A nanobody against an anti-sigma factor antagonist

An isoleucine on a helix offers its branched, nonpolar side chain to the binder at this site on an anti-sigma factor antagonist from Alphaproteobacteria. Leucines and methionines extend the hydrophobic surface, and a loop adds a lysine and an arginine.

Target sequence: MEYSLIDENDVKRVAFYGNIKASSRQKILEISKAMATSDKKEWVLDVHEFDYIDSSGLGMLIELHEEASSKGITLTITGAKPMVRRMFDLSKFDRLFKIVE

Starting nanobody: EVQLLESGGGEVQPGGSLRLSCAASGFTDSNDSSSWYRQAPGKQREWVSTIKPDGTINYAESVKGRFTISRDNAKNTLYLQMSSLRAEDTAVYYCAKRVEYQDEEYGIDFLYIYWGQGTLVTVKP

Modelled complex:
């Protein structure tokens, strides 16, 4: 998985390219470090390239929420395909993330 | 069958202390992370602390040095010792457990977060 950090005025967007997997951990740590130094309080996780997500991927997104919450950052997830959205629903991600279309 | 029940909330003065407890029942997977979260009126639910199965502990910066997470595996109970309480600590406190499941129908692993009902902590201004 690769990613881009895109500045959109008051919002930081994380565009994910490819699926999040256990091997993505280093990239997730890089994103967490960027949150620690950002002055933006709204971040969007754009997951439209996720075809699936497993427990490792869900766990890493929860770790991003832990970092974001510690810095007062609100996380929104956008672009989830139906299968990925179902996994977010089963995992009750709406209690930690804003989830939009 | 699966339940998390928080207790120990109440009203305290600034600088006071409280110990929260979370009794867990119906859990059979020992590979669970346990966490405390809190939610103040009109705000999003905020992460406070996590203890991982391997014993690794992390705290939100706003509570570090004042709060201590611990667990008693024999009693299936999670604790949060809070000291040096401030008005900004006023919230409903929730315990949470992250549990991994394998979906037999689809053959993929997923993660579920179990939440307690919460216990109110009020720190007077």
């Amino acid at each position: 998985m690769e990613y881009s950090l895109i500045d959109e005025n008051d919002v930081k967007r994380v565009a994910f390219y490819g699926n999040i997997k256990a091997s993505s951990r280093q990239k997730i740590l890089e994103i967490s470090k960027a949150m620690a130094t950002s002055d933006k309080k709204e971040w969007v996780l754009d997951v439209h390239e996720f075809d699936y997500i497993d427990s490792s991927g869900l766990g890493m997104l929860i770790e991003l929420h832990e970092e974001a919450s510690s810095k007062g950052i609100t996380l929104t997830i956008t672009g989830a395909k139906p299968m990925v959205r179902r996994m977010f629903d089963l995992s009750k991600f709406d209690r930690l993330f804003k989830i939009v279309e | 069958e699966v339940q998390l029940l928080e207790s120990g909330g109440g009203e305290v003065q600034p600088g006071g202390s409280l110990r929260l407890s979370c009794a867990a029942s119906g859990f059979t997977d020992s590979n669970d992370s346990s966490s405390w979260y809190r939610q103040a009126p009109g705000k999003q639910r905020e992460w406070v602390s996590t203890i991982k199965p391997d014993g690794t502990i992390n705290y939100a910066e706003s509570v570090k040095g004042r709060f201590t997470i611990s667990r008693d595996n024999a009693k299936n109970t999670l604790y949060l010792q809070m000291s040096s309480l401030r008005a900004e600590d006023t919230a409903v406190y929730y315990c949470a457990k992250r549990v991994e499941y394998q979906d037999e129908e689809y053959g993929i692993d997923f993660l579920y977060i179990y939440w307690g009902q919460g216990t109110l902590v009020t720190v007077k201004p």

Residues are numbered sequentially along each chain, with no antibody numbering scheme. In the starting complex, the binder's third complementarity-determining loop, CDR3, covers that isoleucine, Ile62, along with target Ser55, Leu58, Met87, Leu90 and Lys92. The binder's framework also takes part: its Trp47 lies against target Glu66, and its Tyr37 and Trp115 against target Leu96. All structures and outcomes here are computed, and none has been confirmed by experiment. The starting design serves as the first running best.

1. The first variant has isoleucine in place of Phe110, a CDR3 residue whose ring rests on target Met87. Predicted affinity is essentially unchanged, and phenylalanine stays. Isoleucine meets the same methionine, which suggests that this contact needs no aromatic ring.

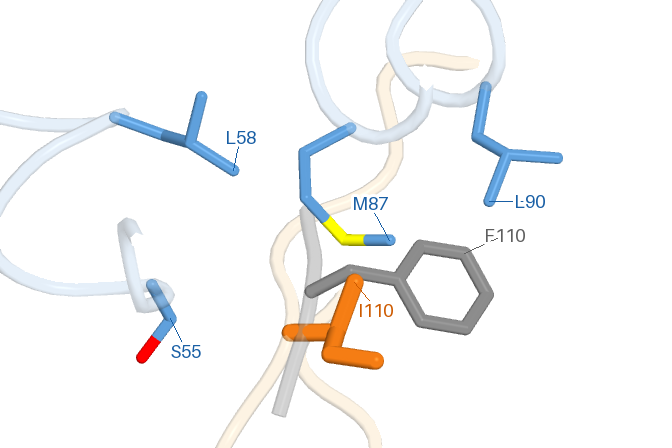
Isoleucine (orange) in place of binder Phe110 (gray), with target Ser55, Leu58, Met87 and Leu90 in blue. Dashes in these pictures mark polar contacts in a single prediction; the text follows the consensus of the predictions, so the two can differ.

2. Threonine goes in place of Leu111, which lies against target Ser55, Leu58 and Ile62 and makes a backbone hydrogen bond to target Ser91. The variant ranks lower and is set aside. Its placement on the target is uncertain, but a shorter, partly polar side chain probably covers this hydrophobic patch less well.

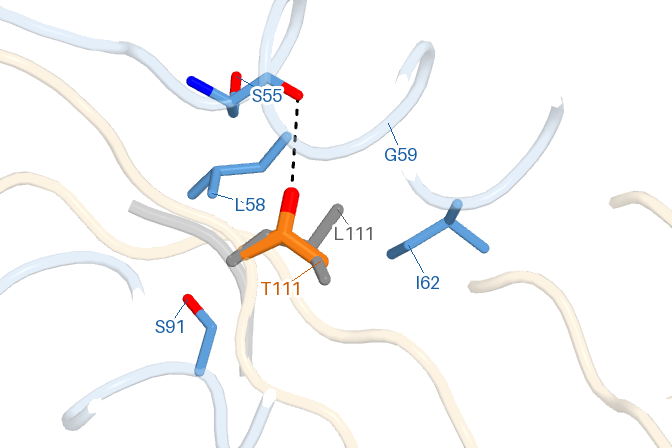
Threonine in place of binder Leu111, beside target Ser55, Leu58, Ile62 and Ser91.

3. Tyrosine in place of Ile113 alters a residue near the end of CDR3 that touches target Ile62. Predicted affinity falls sharply, so isoleucine is retained. No reliable arrangement of the complex emerges. The long, rigid ring may not fit where a compact aliphatic group does.

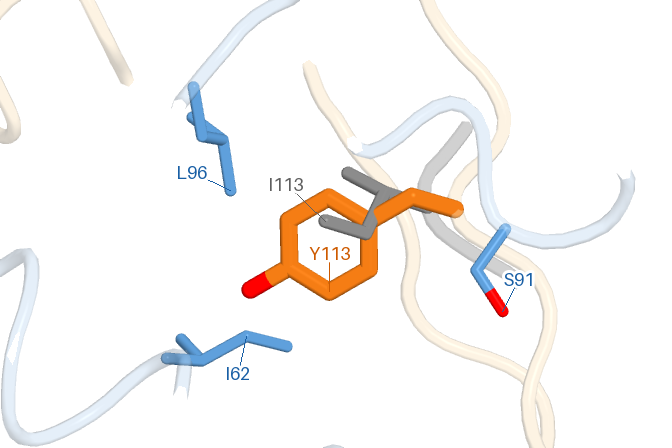
Tyrosine in place of binder Ile113, with target Ile62, Ser91 and Leu96.

4. Asparagine in place of Leu111 again changes the side chain that covers target Ser55, Leu58 and Ile62. The variant underperforms the start by a wide margin in silico and is dropped. Its contacts cannot be assigned with confidence. Asparagine is close to leucine in size, so the likely cost is burying a polar amide against hydrocarbon.

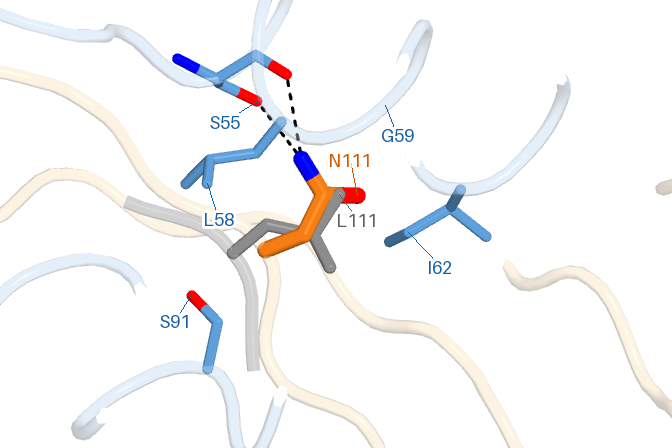
Asparagine in place of binder Leu111, near target Ser55, Leu58 and Ile62.

5. Glutamate stands in place of Tyr112, a CDR3 residue that leans on target Leu90 and Lys92. The modelled interaction holds about level, and the running best is unchanged. Glutamate only grazes Leu90. Elsewhere, binder Thr50 loses its hydrogen bond to target Glu66, and binder Asp109 sits near the like charge of target Asp54. The tyrosine's packing appears dispensable.

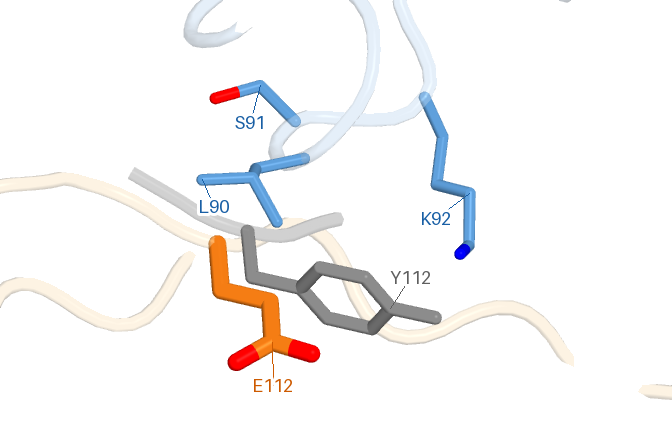
Glutamate in place of binder Tyr112, with target Leu90, Ser91 and Lys92.

6. Proline in place of Phe110 removes the aromatic ring from target Met87. This variant ranks alongside the start and is not kept. Proline just brushes target Ser55, Met87 and Leu90, and binder Tyr112 loses contact with target Lys92. That such light contact serves equally well suggests that phenylalanine contributes little.

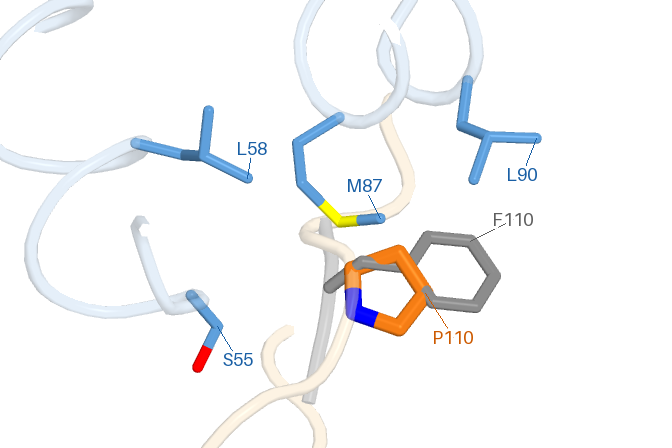
Proline in place of binder Phe110, beside target Ser55, Met87 and Leu90.

7. Methionine is tried in place of Phe110, the neighbor of target Met87. Predicted affinity rises, and this variant becomes the running best. Methionine reaches both Met87 and Leu90 of the target, although binder Ile113 parts from target Ile62 and binder Glu61 loses its backbone hydrogen bond to target Ser70. A flexible nonpolar chain probably follows the helix surface better than a ring or a branched group.

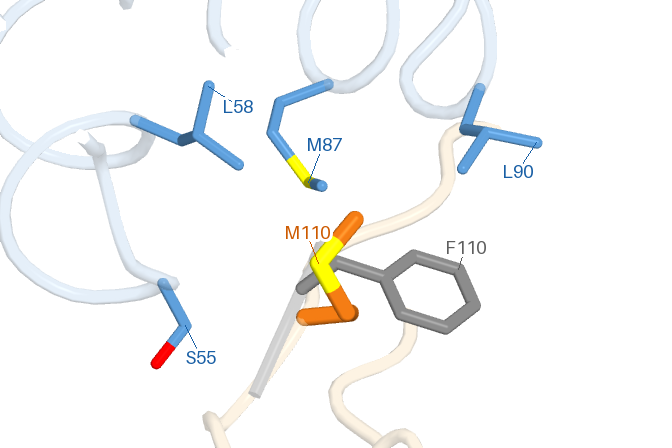
Methionine in place of binder Phe110, with target Leu58, Met87 and Leu90.

8. Aspartate in place of Met110 exchanges the side chain lying on target Met87 and Leu90. The modelled interaction gets much weaker, and methionine stays. The binder has no dependable position in this prediction. A short carboxylate would presumably give up water here without finding a compensating partner.

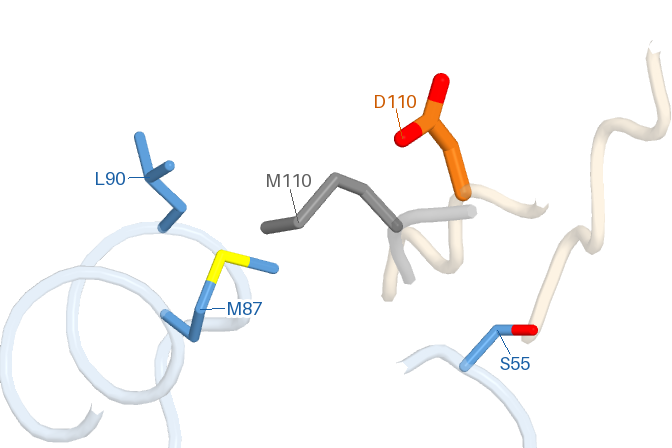
Aspartate in place of binder Met110, near target Ser55, Met87 and Leu90.

9. With Met110 retained, proline goes in place of Tyr112, which contacts target Leu90 and Lys92. The variant ranks lower than the running best and is discarded. How it would sit on the target is unclear. Proline restricts the backbone and may distort the stretch that presents binder Leu111 and Ile113.

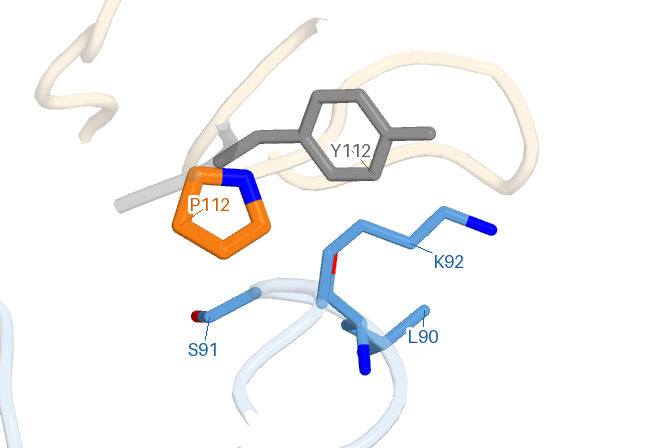
Proline in place of binder Tyr112, laid onto the earlier design's pose, with target Leu90, Ser91 and Lys92.

10. Tryptophan in place of Tyr112 enlarges the ring next to target Leu90 and Lys92. Predicted affinity falls, leaving the running best as it is. Tryptophan keeps only the Leu90 contact, while binder Glu61 regains its hydrogen bond to target Ser70 and binder Ile113 returns to target Ile62. The contacts do not readily explain the loss, though the added bulk may be awkward here.

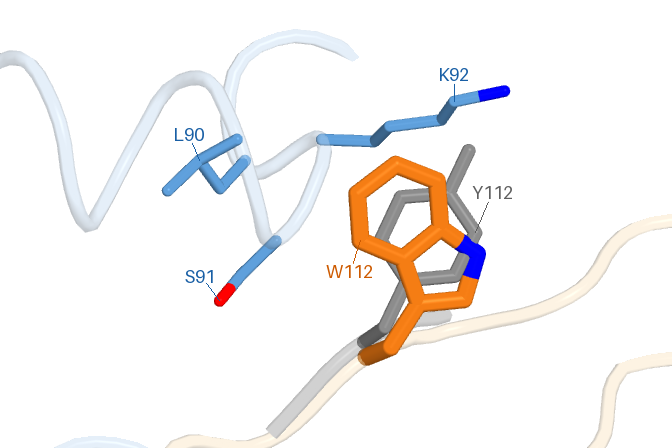
Tryptophan in place of binder Tyr112, beside target Leu90, Ser91 and Lys92.

11. Glutamate in place of Tyr112 is now tried alongside Met110, again removing the ring from target Leu90 and Lys92. The modelled interaction gets much stronger, making this the running best. Glutamate forms a salt bridge with Lys92, while binder Ile113 settles against target Ile62 and Phe93 and makes a main-chain hydrogen bond with the backbone of target Ser91. Losing the ring may let the loop seat more closely. The same mutation is neutral beside Phe110, so its benefit appears to depend on Met110.

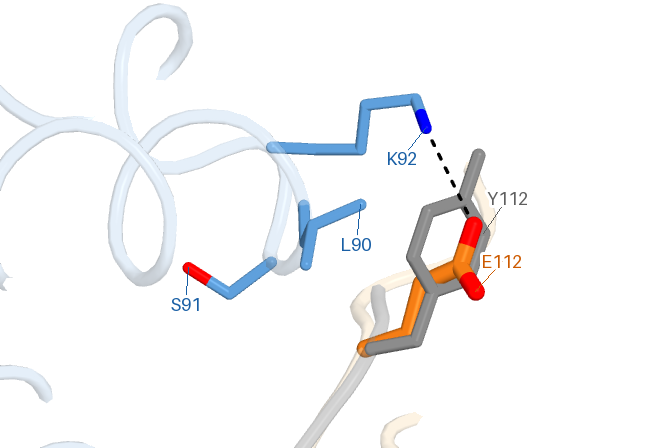
Glutamate in place of binder Tyr112, near target Leu90, Ser91 and Lys92.

12. Methionine goes in place of Arg98, which sits at the base of CDR3 and touches target Ile62. The ranking hardly moves, and arginine remains. Methionine keeps that contact, while binder Ile113 loses one with target Leu96. The arginine's charge seems unnecessary.

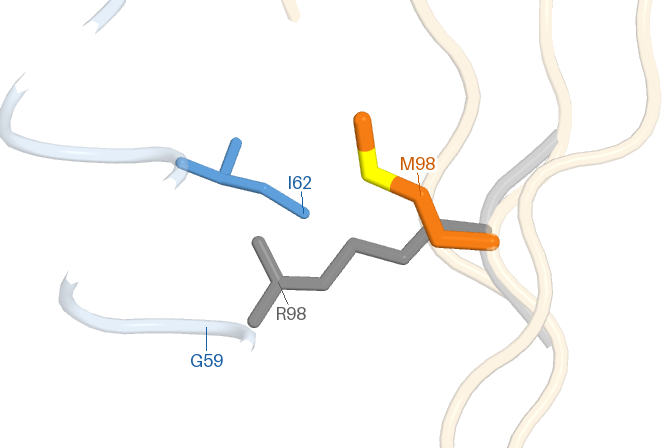
Methionine in place of binder Arg98, with target Gly59 and Ile62.

13. Tyrosine is put in place of Met110, which in the running best lies against target Leu58 and Met87. The variant ranks far lower and is not carried forward. Tyrosine retains only Met87, and binder Tyr106 loses its own contact with that residue. Backbone hydrogen bonds from binder Ile113 to target Ser91 and from binder Arg45 to target His65 also disappear. A rigid ring here plausibly prevents close seating of the loop.

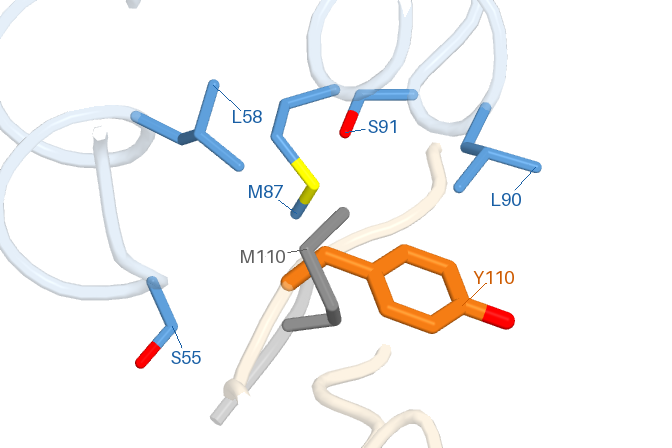
Tyrosine in place of binder Met110, beside target Leu58, Met87, Leu90 and Ser91.

14. Tyrosine in place of Leu111 puts a ring at the position facing target Ser55, Leu58 and Ile62. Predicted affinity falls steeply, and leucine is kept. The prediction yields no trustworthy geometry. Taken with threonine and asparagine, this points to a space suited to a nonpolar side chain of about leucine's size.

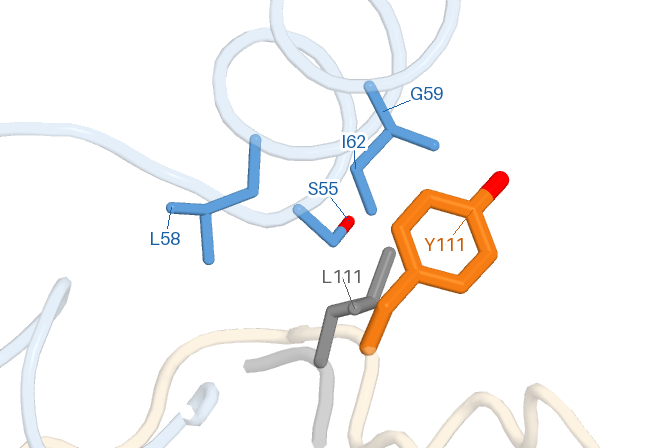
Tyrosine in place of binder Leu111, with target Ser55, Leu58, Gly59 and Ile62.

15. Tyrosine in place of Arg98 changes another neighbor of target Ile62. In silico the variant performs about as well as the running best, which stands. The ring also meets Ile62. Binder Lys52 gains a salt bridge with target Glu63, and binder Thr50 and Glu61 form hydrogen bonds to target Glu66 and Ser70, while binder Arg45 loses its bond to target His65. These polar rearrangements bring no evident net benefit.

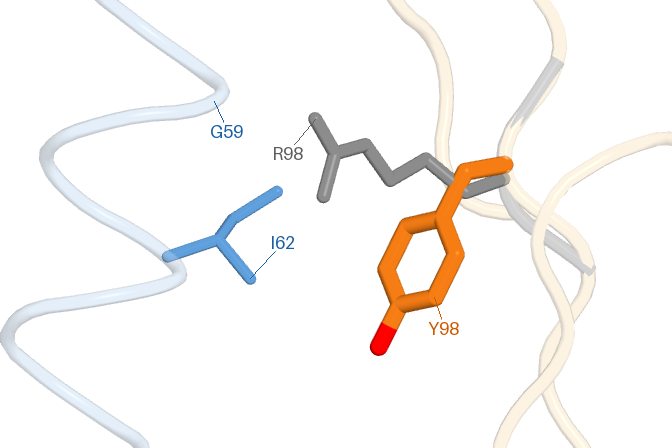
Tyrosine in place of binder Arg98, near target Gly59 and Ile62.

16. Phenylalanine in place of Tyr106 removes the hydroxyl from a CDR3 ring resting on target Met83, Arg86 and Met87. Predicted affinity stays about level, and tyrosine is retained. Phenylalanine holds both methionines but not Arg86, and binder Met110 loses touch with target Leu58. The hydroxyl apparently adds little.

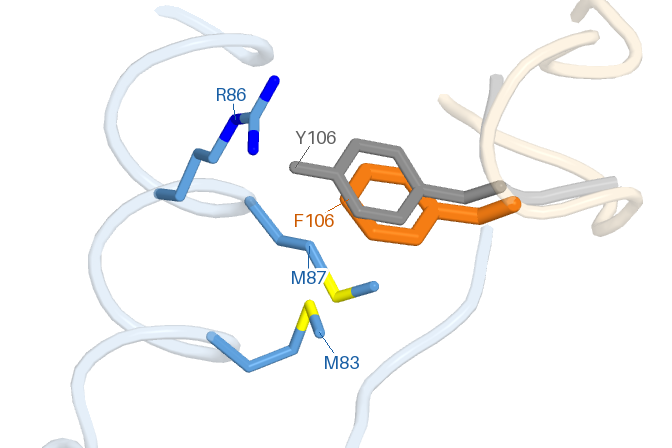
Phenylalanine in place of binder Tyr106, with target Met83, Arg86 and Met87.

17. Valine goes in place of Glu112, the salt-bridge partner of target Lys92. The modelled interaction is about as strong as before, and glutamate stays. Valine makes only glancing contact with target Leu90 and Ser91, and binder Met110 slips off target Leu58. Since the salt bridge is expendable, the gain in variant 11 probably owes more to removing the tyrosine than to adding a charge.

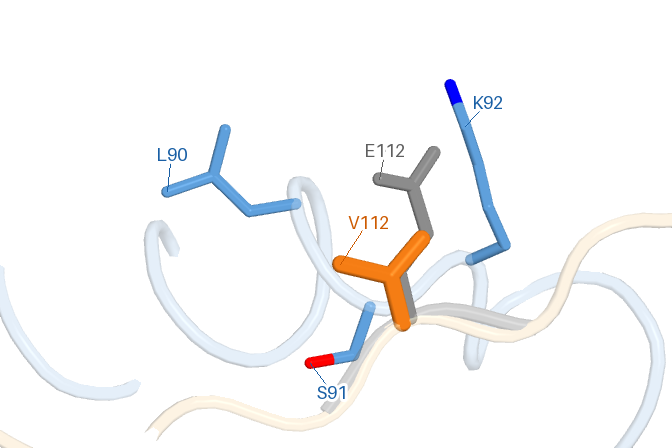
Valine in place of binder Glu112, beside target Leu90, Ser91 and Lys92.

18. Isoleucine in place of Arg98 shortens the side chain that meets target Ile62 from the base of CDR3. This variant outperforms the running best in silico and succeeds it. Isoleucine touches the same residue, so the contacts alone do not explain the gain. Because methionine and tyrosine make no clear difference, a compact, branched shape may matter more than the loss of charge.

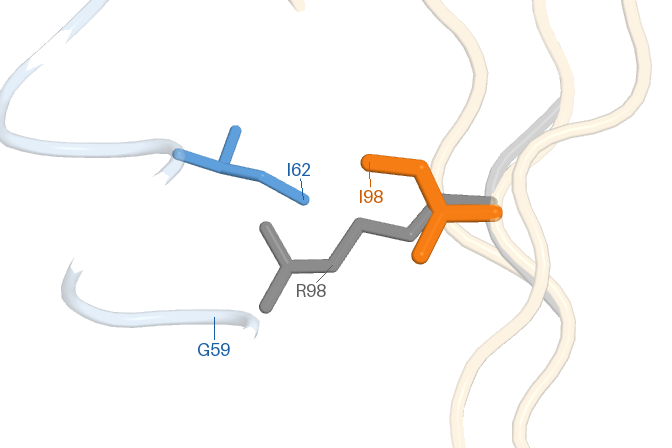
Isoleucine in place of binder Arg98, with target Gly59 and Ile62.

19. Lysine in place of Asp109 reverses the charge of a CDR3 residue whose main chain hydrogen-bonds to the backbone of target Ser55. Predicted affinity barely shifts, and aspartate remains. The bond persists, as suits an interaction that uses no side chain. Binder Glu100 gains a hydrogen bond to target Ser55, binder Glu105 a salt bridge with target Arg86, and binder Ile108 a contact with target Asp54, all without clear advantage.

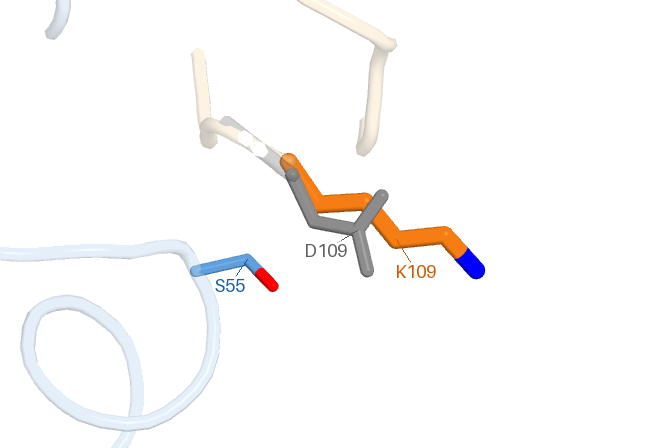
Lysine in place of binder Asp109, beside target Ser55.

The best design overall is variant 18, with isoleucine in place of Arg98, methionine in place of Phe110 and glutamate in place of Tyr112. It ranks far higher than the start, and its interface is predicted with confidence.

Final sequence: EVQLLESGGGEVQPGGSLRLSCAASGFTDSNDSSSWYRQAPGKQREWVSTIKPDGTINYAESVKGRFTISRDNAKNTLYLQMSSLRAEDTAVYYCAKIVEYQDEEYGIDMLEIYWGQGTLVTVKP

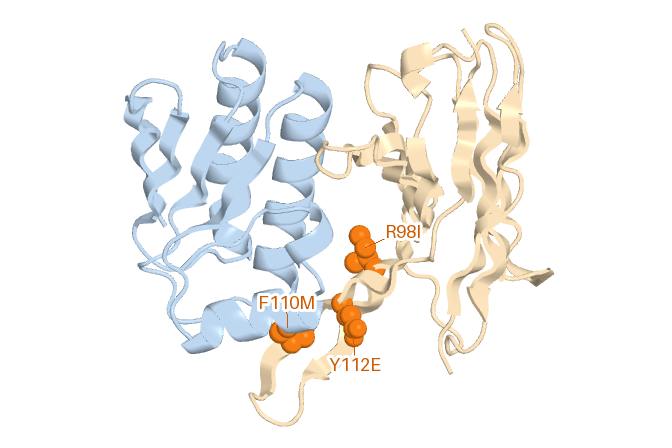
The whole final complex, with the target in pale blue, the binder in pale orange and the side chains that differ from the start as orange spheres.

Against this target, the predictions favor a CDR3 that lays medium-sized nonpolar side chains on the helices. Binder Leu111 covers target Ser55, Leu58 and Ile62, and binder Ile113 meets target Ile62 and Phe93. A flexible methionine is preferred at binder position 110, against target Leu58 and Met87, and a branched isoleucine at position 98, against target Ile62. Backbone hydrogen bonds to target Ser55 and Ser91 accompany this packing. Around it, a ring at binder position 106 covers target Met83 and Met87, and framework Tyr37, Trp47 and Trp115 extend the interface, though no variant tests those framework residues.

Charge pairing appears less important. Once the binder has Met110, glutamate and valine serve about equally at its position 112, and position 109 accepts either charge. The predictions disfavor tyrosine at binder positions 110, 111 and 113, aspartate at 110, small polar side chains at 111, and proline or a bulky aromatic ring at 112.